The target was a DUF6894 domain-containing protein from Methylobacterium.

Target sequence: MCHTPCYLTDTDDGRIFVPGNPVSGFDCPRKARAAADRALGSMTTEVLPGGERHVLRAIVRDEADQVIYEAAVTFAGEWKIPIAA

Starting binder: SSYRKELSKEELDRIAEENPVAREFLEENGDKITRVIAEYDDDEAVIELYDGGYKIIITPDGALQFRL

Here is the predicted structure of the unmutated complex.
Amino acid sequence: MCHTPCYLTDTDDGRIFVPGNPVSGFDCPRKARAAADRALGSMTTEVLPGGERHVLRAIVRDEADQVIYEAAVTFAGEWKIPIAA
Amino acid sequence: SSYRKELSKEELDRIAEENPVAREFLEENGDKITRVIAEYDDDEAVIELYDGGYKIIITPDGALQFRL
């Protein structure tokens, strides 16, 4: 069980949202943010882009479910030749 | 300034002795883990676990995960 204060890091790869587990939450917002930033980097290597624009998100919330930090990576690709889907 | 190493089960067990977050997770889910990678930076380790559906990131202070 996470002790007070408790911060949770959620992730969202644009197809599924995964909430942080209260059992393994963080007791400091900077620690939760560091973990969120790390997870976001890891998602860029593990999750394939969906189409030409894709957004990956990591979110830190407090015990009142207020979002206190959000980070995102946006993939935006563009064909420079005529290649319609 | 950081490096990554795939861990054996024995290496993971030794890390879990010193990391309560990892130990608790492994007690509940250890038989489902298919791959373990440690990332070391200035004597701190972050453990990345794969269980076939999720990647779980475990720090000394807490954990989170995302869907593969």

All structures and binding effects described here were computed, and none was measured.

## Step 1: Y54M

Y54M was predicted to weaken binding sharply, so the starting binder remained the template, the best design so far. In strand 4, Y54 had rested against target V18, whereas the mutant could not be placed reliably on the target. A flexible methionine may be a poor substitute for a broad, rigid ring here.

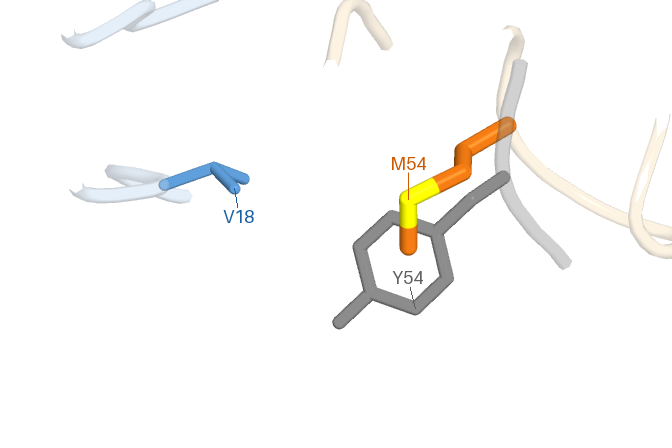
Y54M overlaid on the template's pose near target V18, with the old side chain gray, the new one orange and the target blue. Here and below, any dashes link polar atoms that lie close in one sampled model; a bond that most other predictions lack is treated as absent in the text.

## Step 2: L68N

With L68N, predicted affinity was far lower, and the mutation was dropped. The binder's terminal leucine had lain against target E46 and made a backbone hydrogen bond to target R15. No dependable complex emerged with asparagine. Since it offers the same backbone groups, the loss of nonpolar packing is the likelier cause.

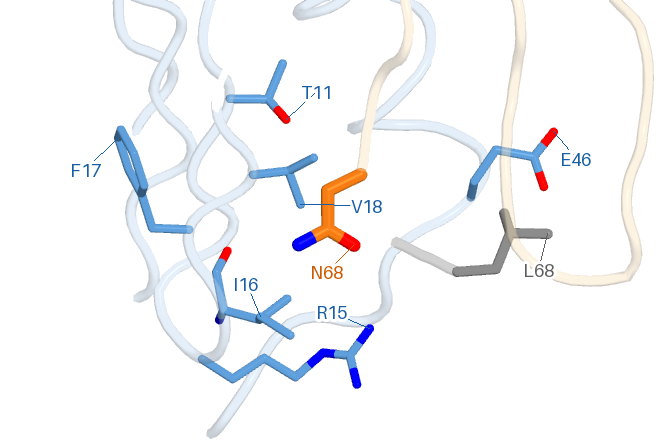
L68N on the template's pose, with target residues including R15, I16 and E46.

## Step 3: K55L

K55L greatly lowered predicted affinity and was discarded. From strand 4, K55 had hydrogen-bonded to target S42 and formed a salt bridge with target E46 while lying against it. Leucine can make neither polar interaction, which may be why the mutant's binding position was uncertain.

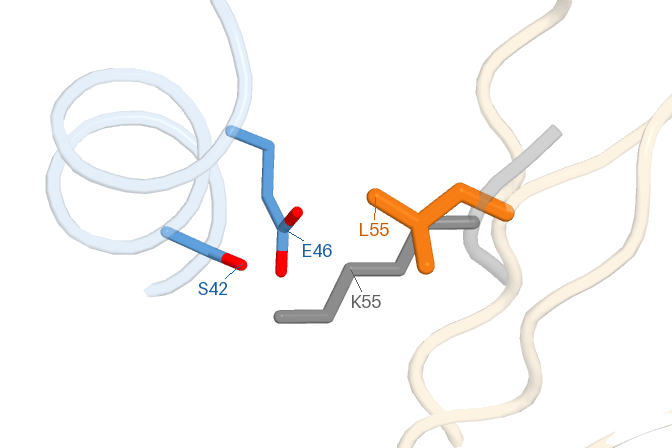
K55L on the template's pose, beside target S42 and E46.

## Step 4: V21A and E39K

Together, V21A and E39K were predicted to weaken binding severely, and neither was kept. Binder V21 had only grazed target S24, but E39 had formed a salt bridge with target R38. The mutant had no convincing placement. Repulsion between lysine and arginine is a plausible cause, although the mutations were not tested separately.

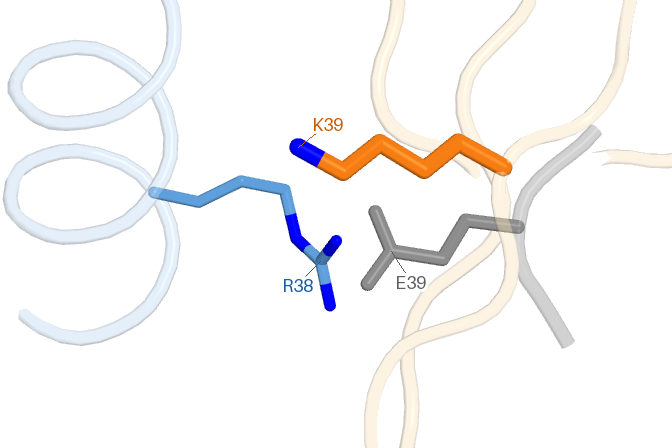
E39K on the template's pose, with target R38.

## Step 5: R67Q and L68E

Predicted affinity fell steeply with R67Q and L68E, leaving the template unchanged. Both original residues had made backbone hydrogen bonds to target R15, with R67 also touching target I16 and L68 touching target E46. The new contacts could not be established, but a glutamate beside that acidic E46 may have been unfavorable.

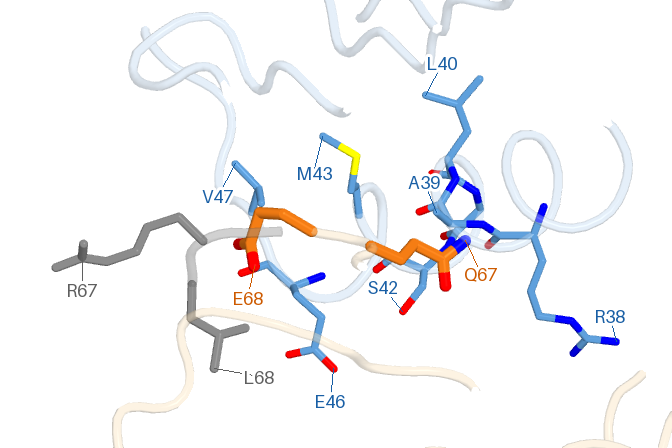
R67Q and L68E on the template's pose, with target residues including R38, S42, M43 and E46.

## Step 6: Y50K, A63Q and F66E

The combination of Y50K, A63Q and F66E gave much lower predicted affinity and was set aside. Y50 had hydrogen-bonded to target E46, and the backbone of A63 had paired with that of target S24. F66, in strand 5, had nestled among target T11, S42, M43, E46 and V47. No reliable arrangement remained. Putting a charge into that partly nonpolar site was probably costly, but any of the three could have contributed.

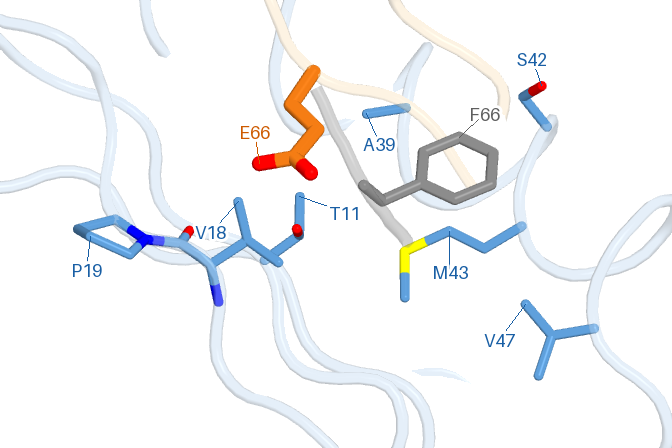
F66E on the template's pose, with target residues including T11, S42, M43 and V47.

## Step 7: E28R and D61Y

E28R and D61Y were predicted to strengthen binding, and both entered the template. Loop residue D61 had formed a salt bridge with target K31. Tyrosine gave up that charge pairing but still lay against K31 and also reached target F26. In helix 2, R28 brushed target V23, where E28 had made no lasting contact. The added aromatic packing may explain the gain, though neither mutation was isolated.

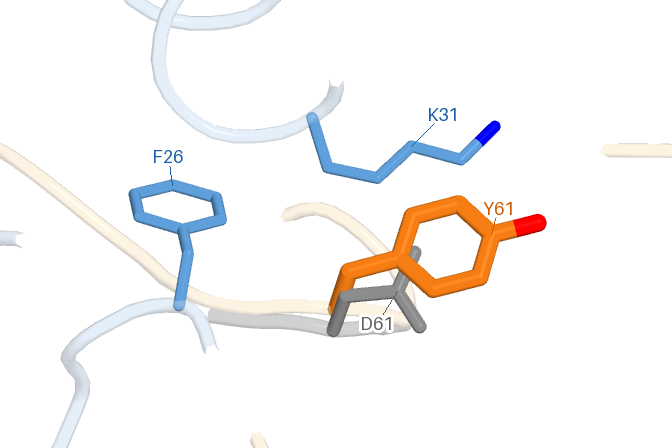
D61Y with target F26 and K31.

## Step 8: L64A and F66Y

Pairing L64A with F66Y lowered predicted affinity, so the pair was not retained. In strand 5, L64 had touched target T9, A35 and A39, while alanine reached only T9. Y66 kept the neighbors of F66 and added hydrogen bonding to target S42. Either the lost packing or the cost of burying a hydroxyl could have outweighed that addition.

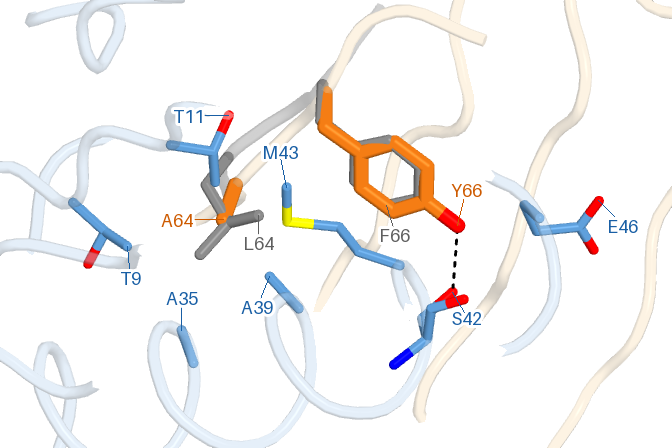
L64A and F66Y with target residues including T9, A35, A39 and S42.

## Step 9: R14E and L64A

Predicted affinity was higher with R14E and L64A, and both were carried forward. Binder position 14, in helix 1, had no persistent target contact before or after, and A64 again kept only target T9. The contacts do not explain the gain. Alanine's acceptance here does suggest that F66Y was the liability in step 8.

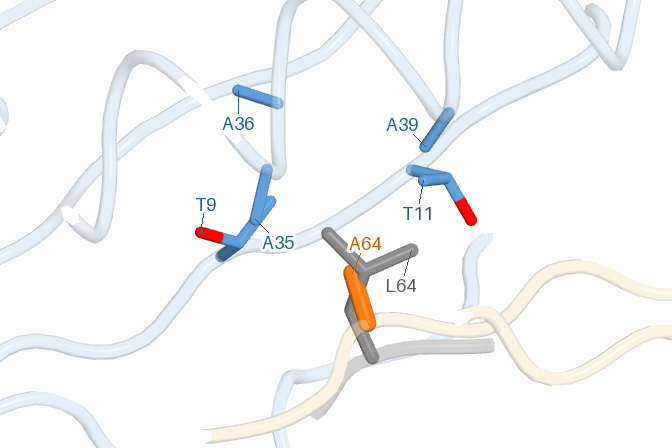
L64A with target T9, T11, A35, A36 and A39.

## Step 10: K55I and F66L

K55I with F66L was predicted to weaken binding drastically, and the template stood. The mutant lacked a well-defined binding position. Isoleucine could not reproduce the lysine's polar bonds to target S42 and E46, echoing step 3, and leucine probably filled the site by target M43 and V47 less fully than phenylalanine.

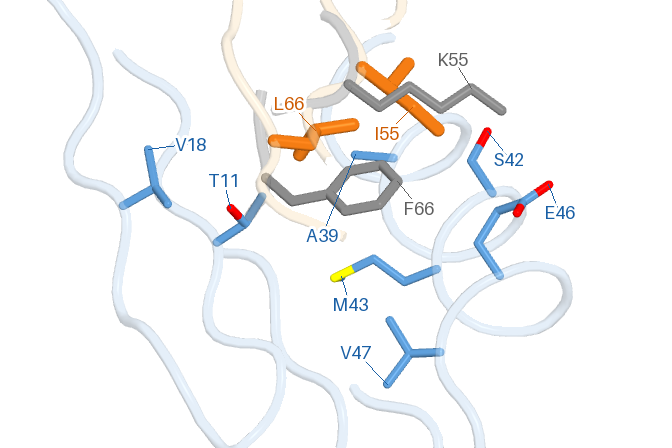
K55I and F66L with target residues including S42, M43, E46 and V47.

## Step 11: Y61K, F66L and L68M

Y61K, F66L and L68M left predicted affinity far lower and were rejected. In this template Y61 leaned on target K31, so lysine may have brought like charges together. The other mutations removed the ring beside target M43 and replaced the leucine against target E46. The mutant gave no trustworthy complex, and the three effects could not be separated.

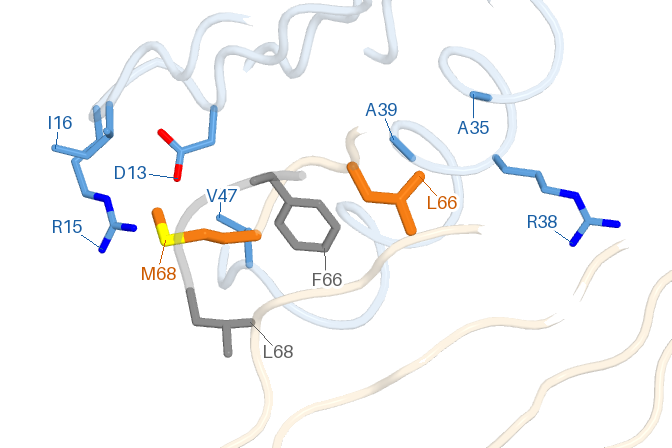
F66L and L68M on the template's pose, with target residues including R15, I16, A39 and V47.

## Step 12: R28M, K55Y and A63Y

A large drop in predicted affinity followed R28M, K55Y and A63Y, and none was adopted. R28 had only skimmed target V23, while K55 had bonded to target S42 and E46, and A63 to the backbone of target S24. Losing the lysine's charge or crowding that backbone pairing with a ring could account for the mutant's uncertain placement.

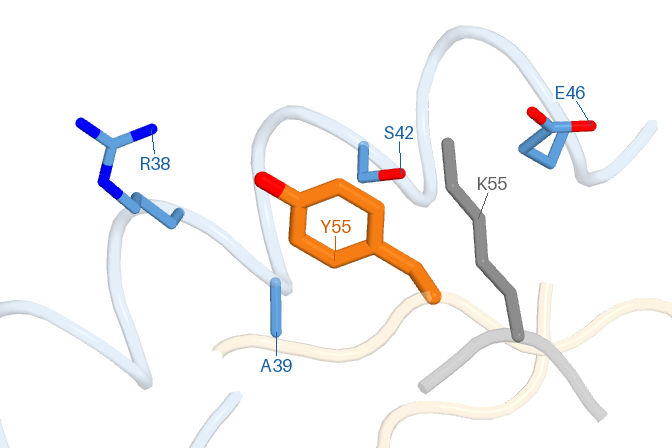
K55Y on the template's pose, with target R38, A39, S42 and E46.

## Step 13: Y61N and F66L

Binding was predicted to be much weaker with Y61N and F66L, so the template was retained. The pair removed the rings lying against target K31 and the patch around target M43, and no clear binding mode survived. Every variant carrying F66L fared badly, which casts suspicion on it, although it was never tried alone.

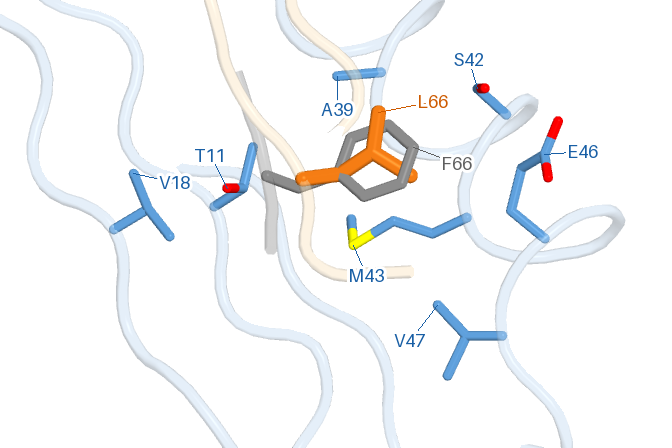
F66L with target residues including T11, S42, M43 and V47.

## Step 14: V46M and F66H

V46M and F66H were predicted to weaken binding and were not kept. In strand 3, binder M46 touched target R38 as valine had. H66 lost target V47 but kept the ring's other neighbors and hydrogen-bonded to target S42, against which binder K55 now also rested. As with tyrosine, a more polar ring may have suited the site less well despite the extra bonding, though V46M could share responsibility.

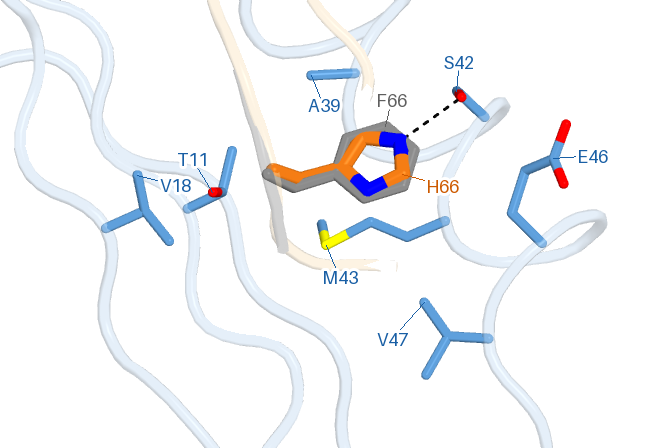
F66H with target residues including S42, M43, E46 and V47.

## Step 15: E27A, A45L and D51A

Predicted affinity rose with E27A, A45L and D51A, and all three joined the template. Neither position 27 in helix 2 nor positions 45 and 51 in strand 3 touched the target consistently, before or after. Binder F25, however, gained contact with target S24. A small adjustment within the binder is possible, but the contacts single out no mutation.

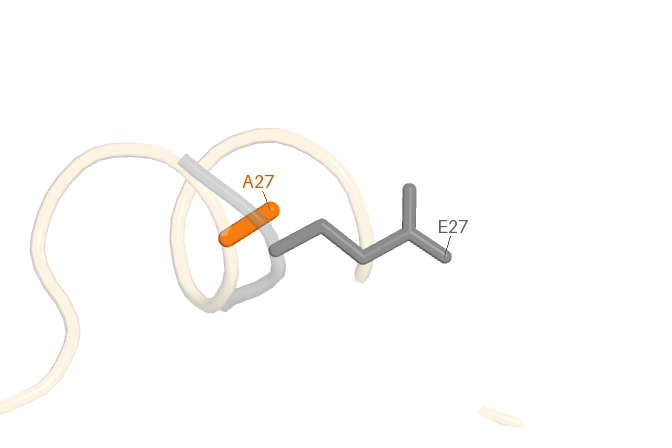
E27A, with no target residue near enough to be drawn.

## Step 16: E39Y, K55L and G62L

E39Y, K55L and G62L sharply reduced predicted affinity and were dropped. The side chains that had formed salt bridges with target R38 and E46 were gone, and leucine added bulk where G62 had lightly touched target S24, G25 and F26. The mutant could not be positioned with confidence. Judging by step 3, K55L alone may have been enough.

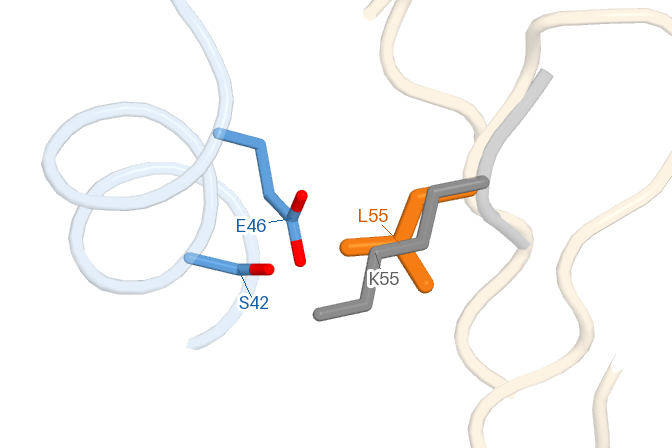
K55L overlaid on the template's pose, with target S42 and E46.

## Step 17: E24L

On its own, E24L was predicted to strengthen binding, and it was kept. This helix 2 position lay against target V23 both before and after. Leucine probably offered the nonpolar valine a better partner than a charged glutamate had.

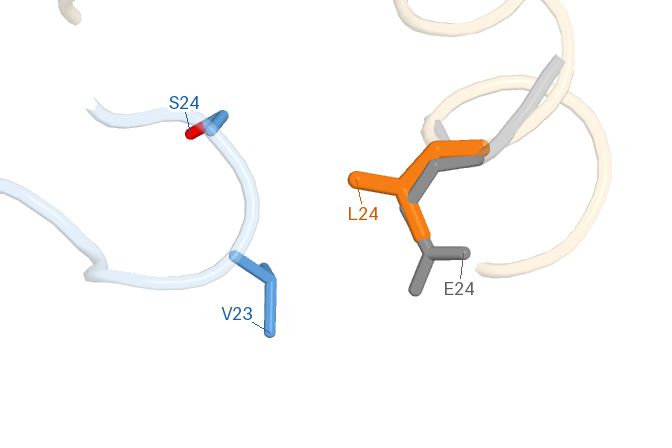
E24L with target V23 and S24.

## The resulting design

Step 17 gave the best design overall, carrying R14E, E24L, E27A, E28R, A45L, D51A, D61Y and L64A. Its predicted affinity was far higher than the starting binder's, and its interface was modelled with confidence.

Final binder: SSYRKELSKEELDEIAEENPVARLFLARNGDKITRVIAEYDDDELVIELYAGGYKIIITPYGAAQFRL

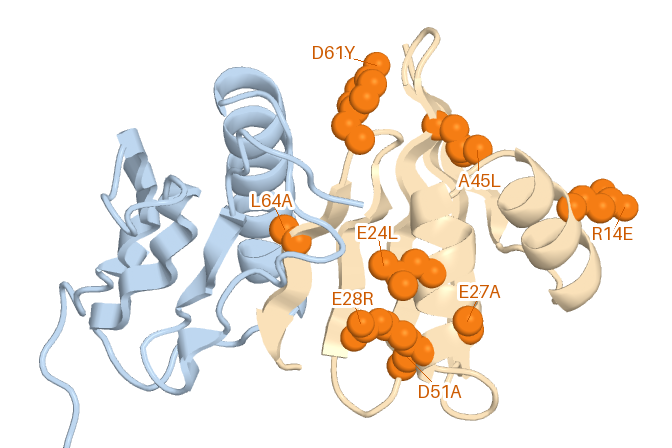
The whole final complex, with the target pale blue, the binder pale orange and the side chains that differ from the start as orange spheres.

## What this target wants from a binder

The predictions favored preserving the contacts around target S42 and E46. That meant a lysine at binder position 55 to bond to both, and a phenylalanine at 66 that also reached target T11, M43 and V47. Binder Y54 supplied a ring against target V18, and L68 a nonpolar side chain against target E46. Single mutations supported K55, Y54 and L68, while the case for F66 rested on combinations.

The best design also presented acidic E39 and D41 to target R38, kept the hydrogen bond from Y50 to target E46, and made backbone hydrogen bonds from A63 and Q65 to target S24 and T11, respectively. Near target V23 and F26, the predictions favored hydrophobic packing: leucine at binder position 24 and, less certainly, tyrosine at 61. Alanine was sufficient at 64.

The predictions argued against removing the charge at binder position 55, replacing the ring at 54 with methionine, or putting a polar side chain at 68. On less direct evidence, they also disfavored losing the acid at 39 and making position 66 smaller or more polar, even when that added hydrogen bonding.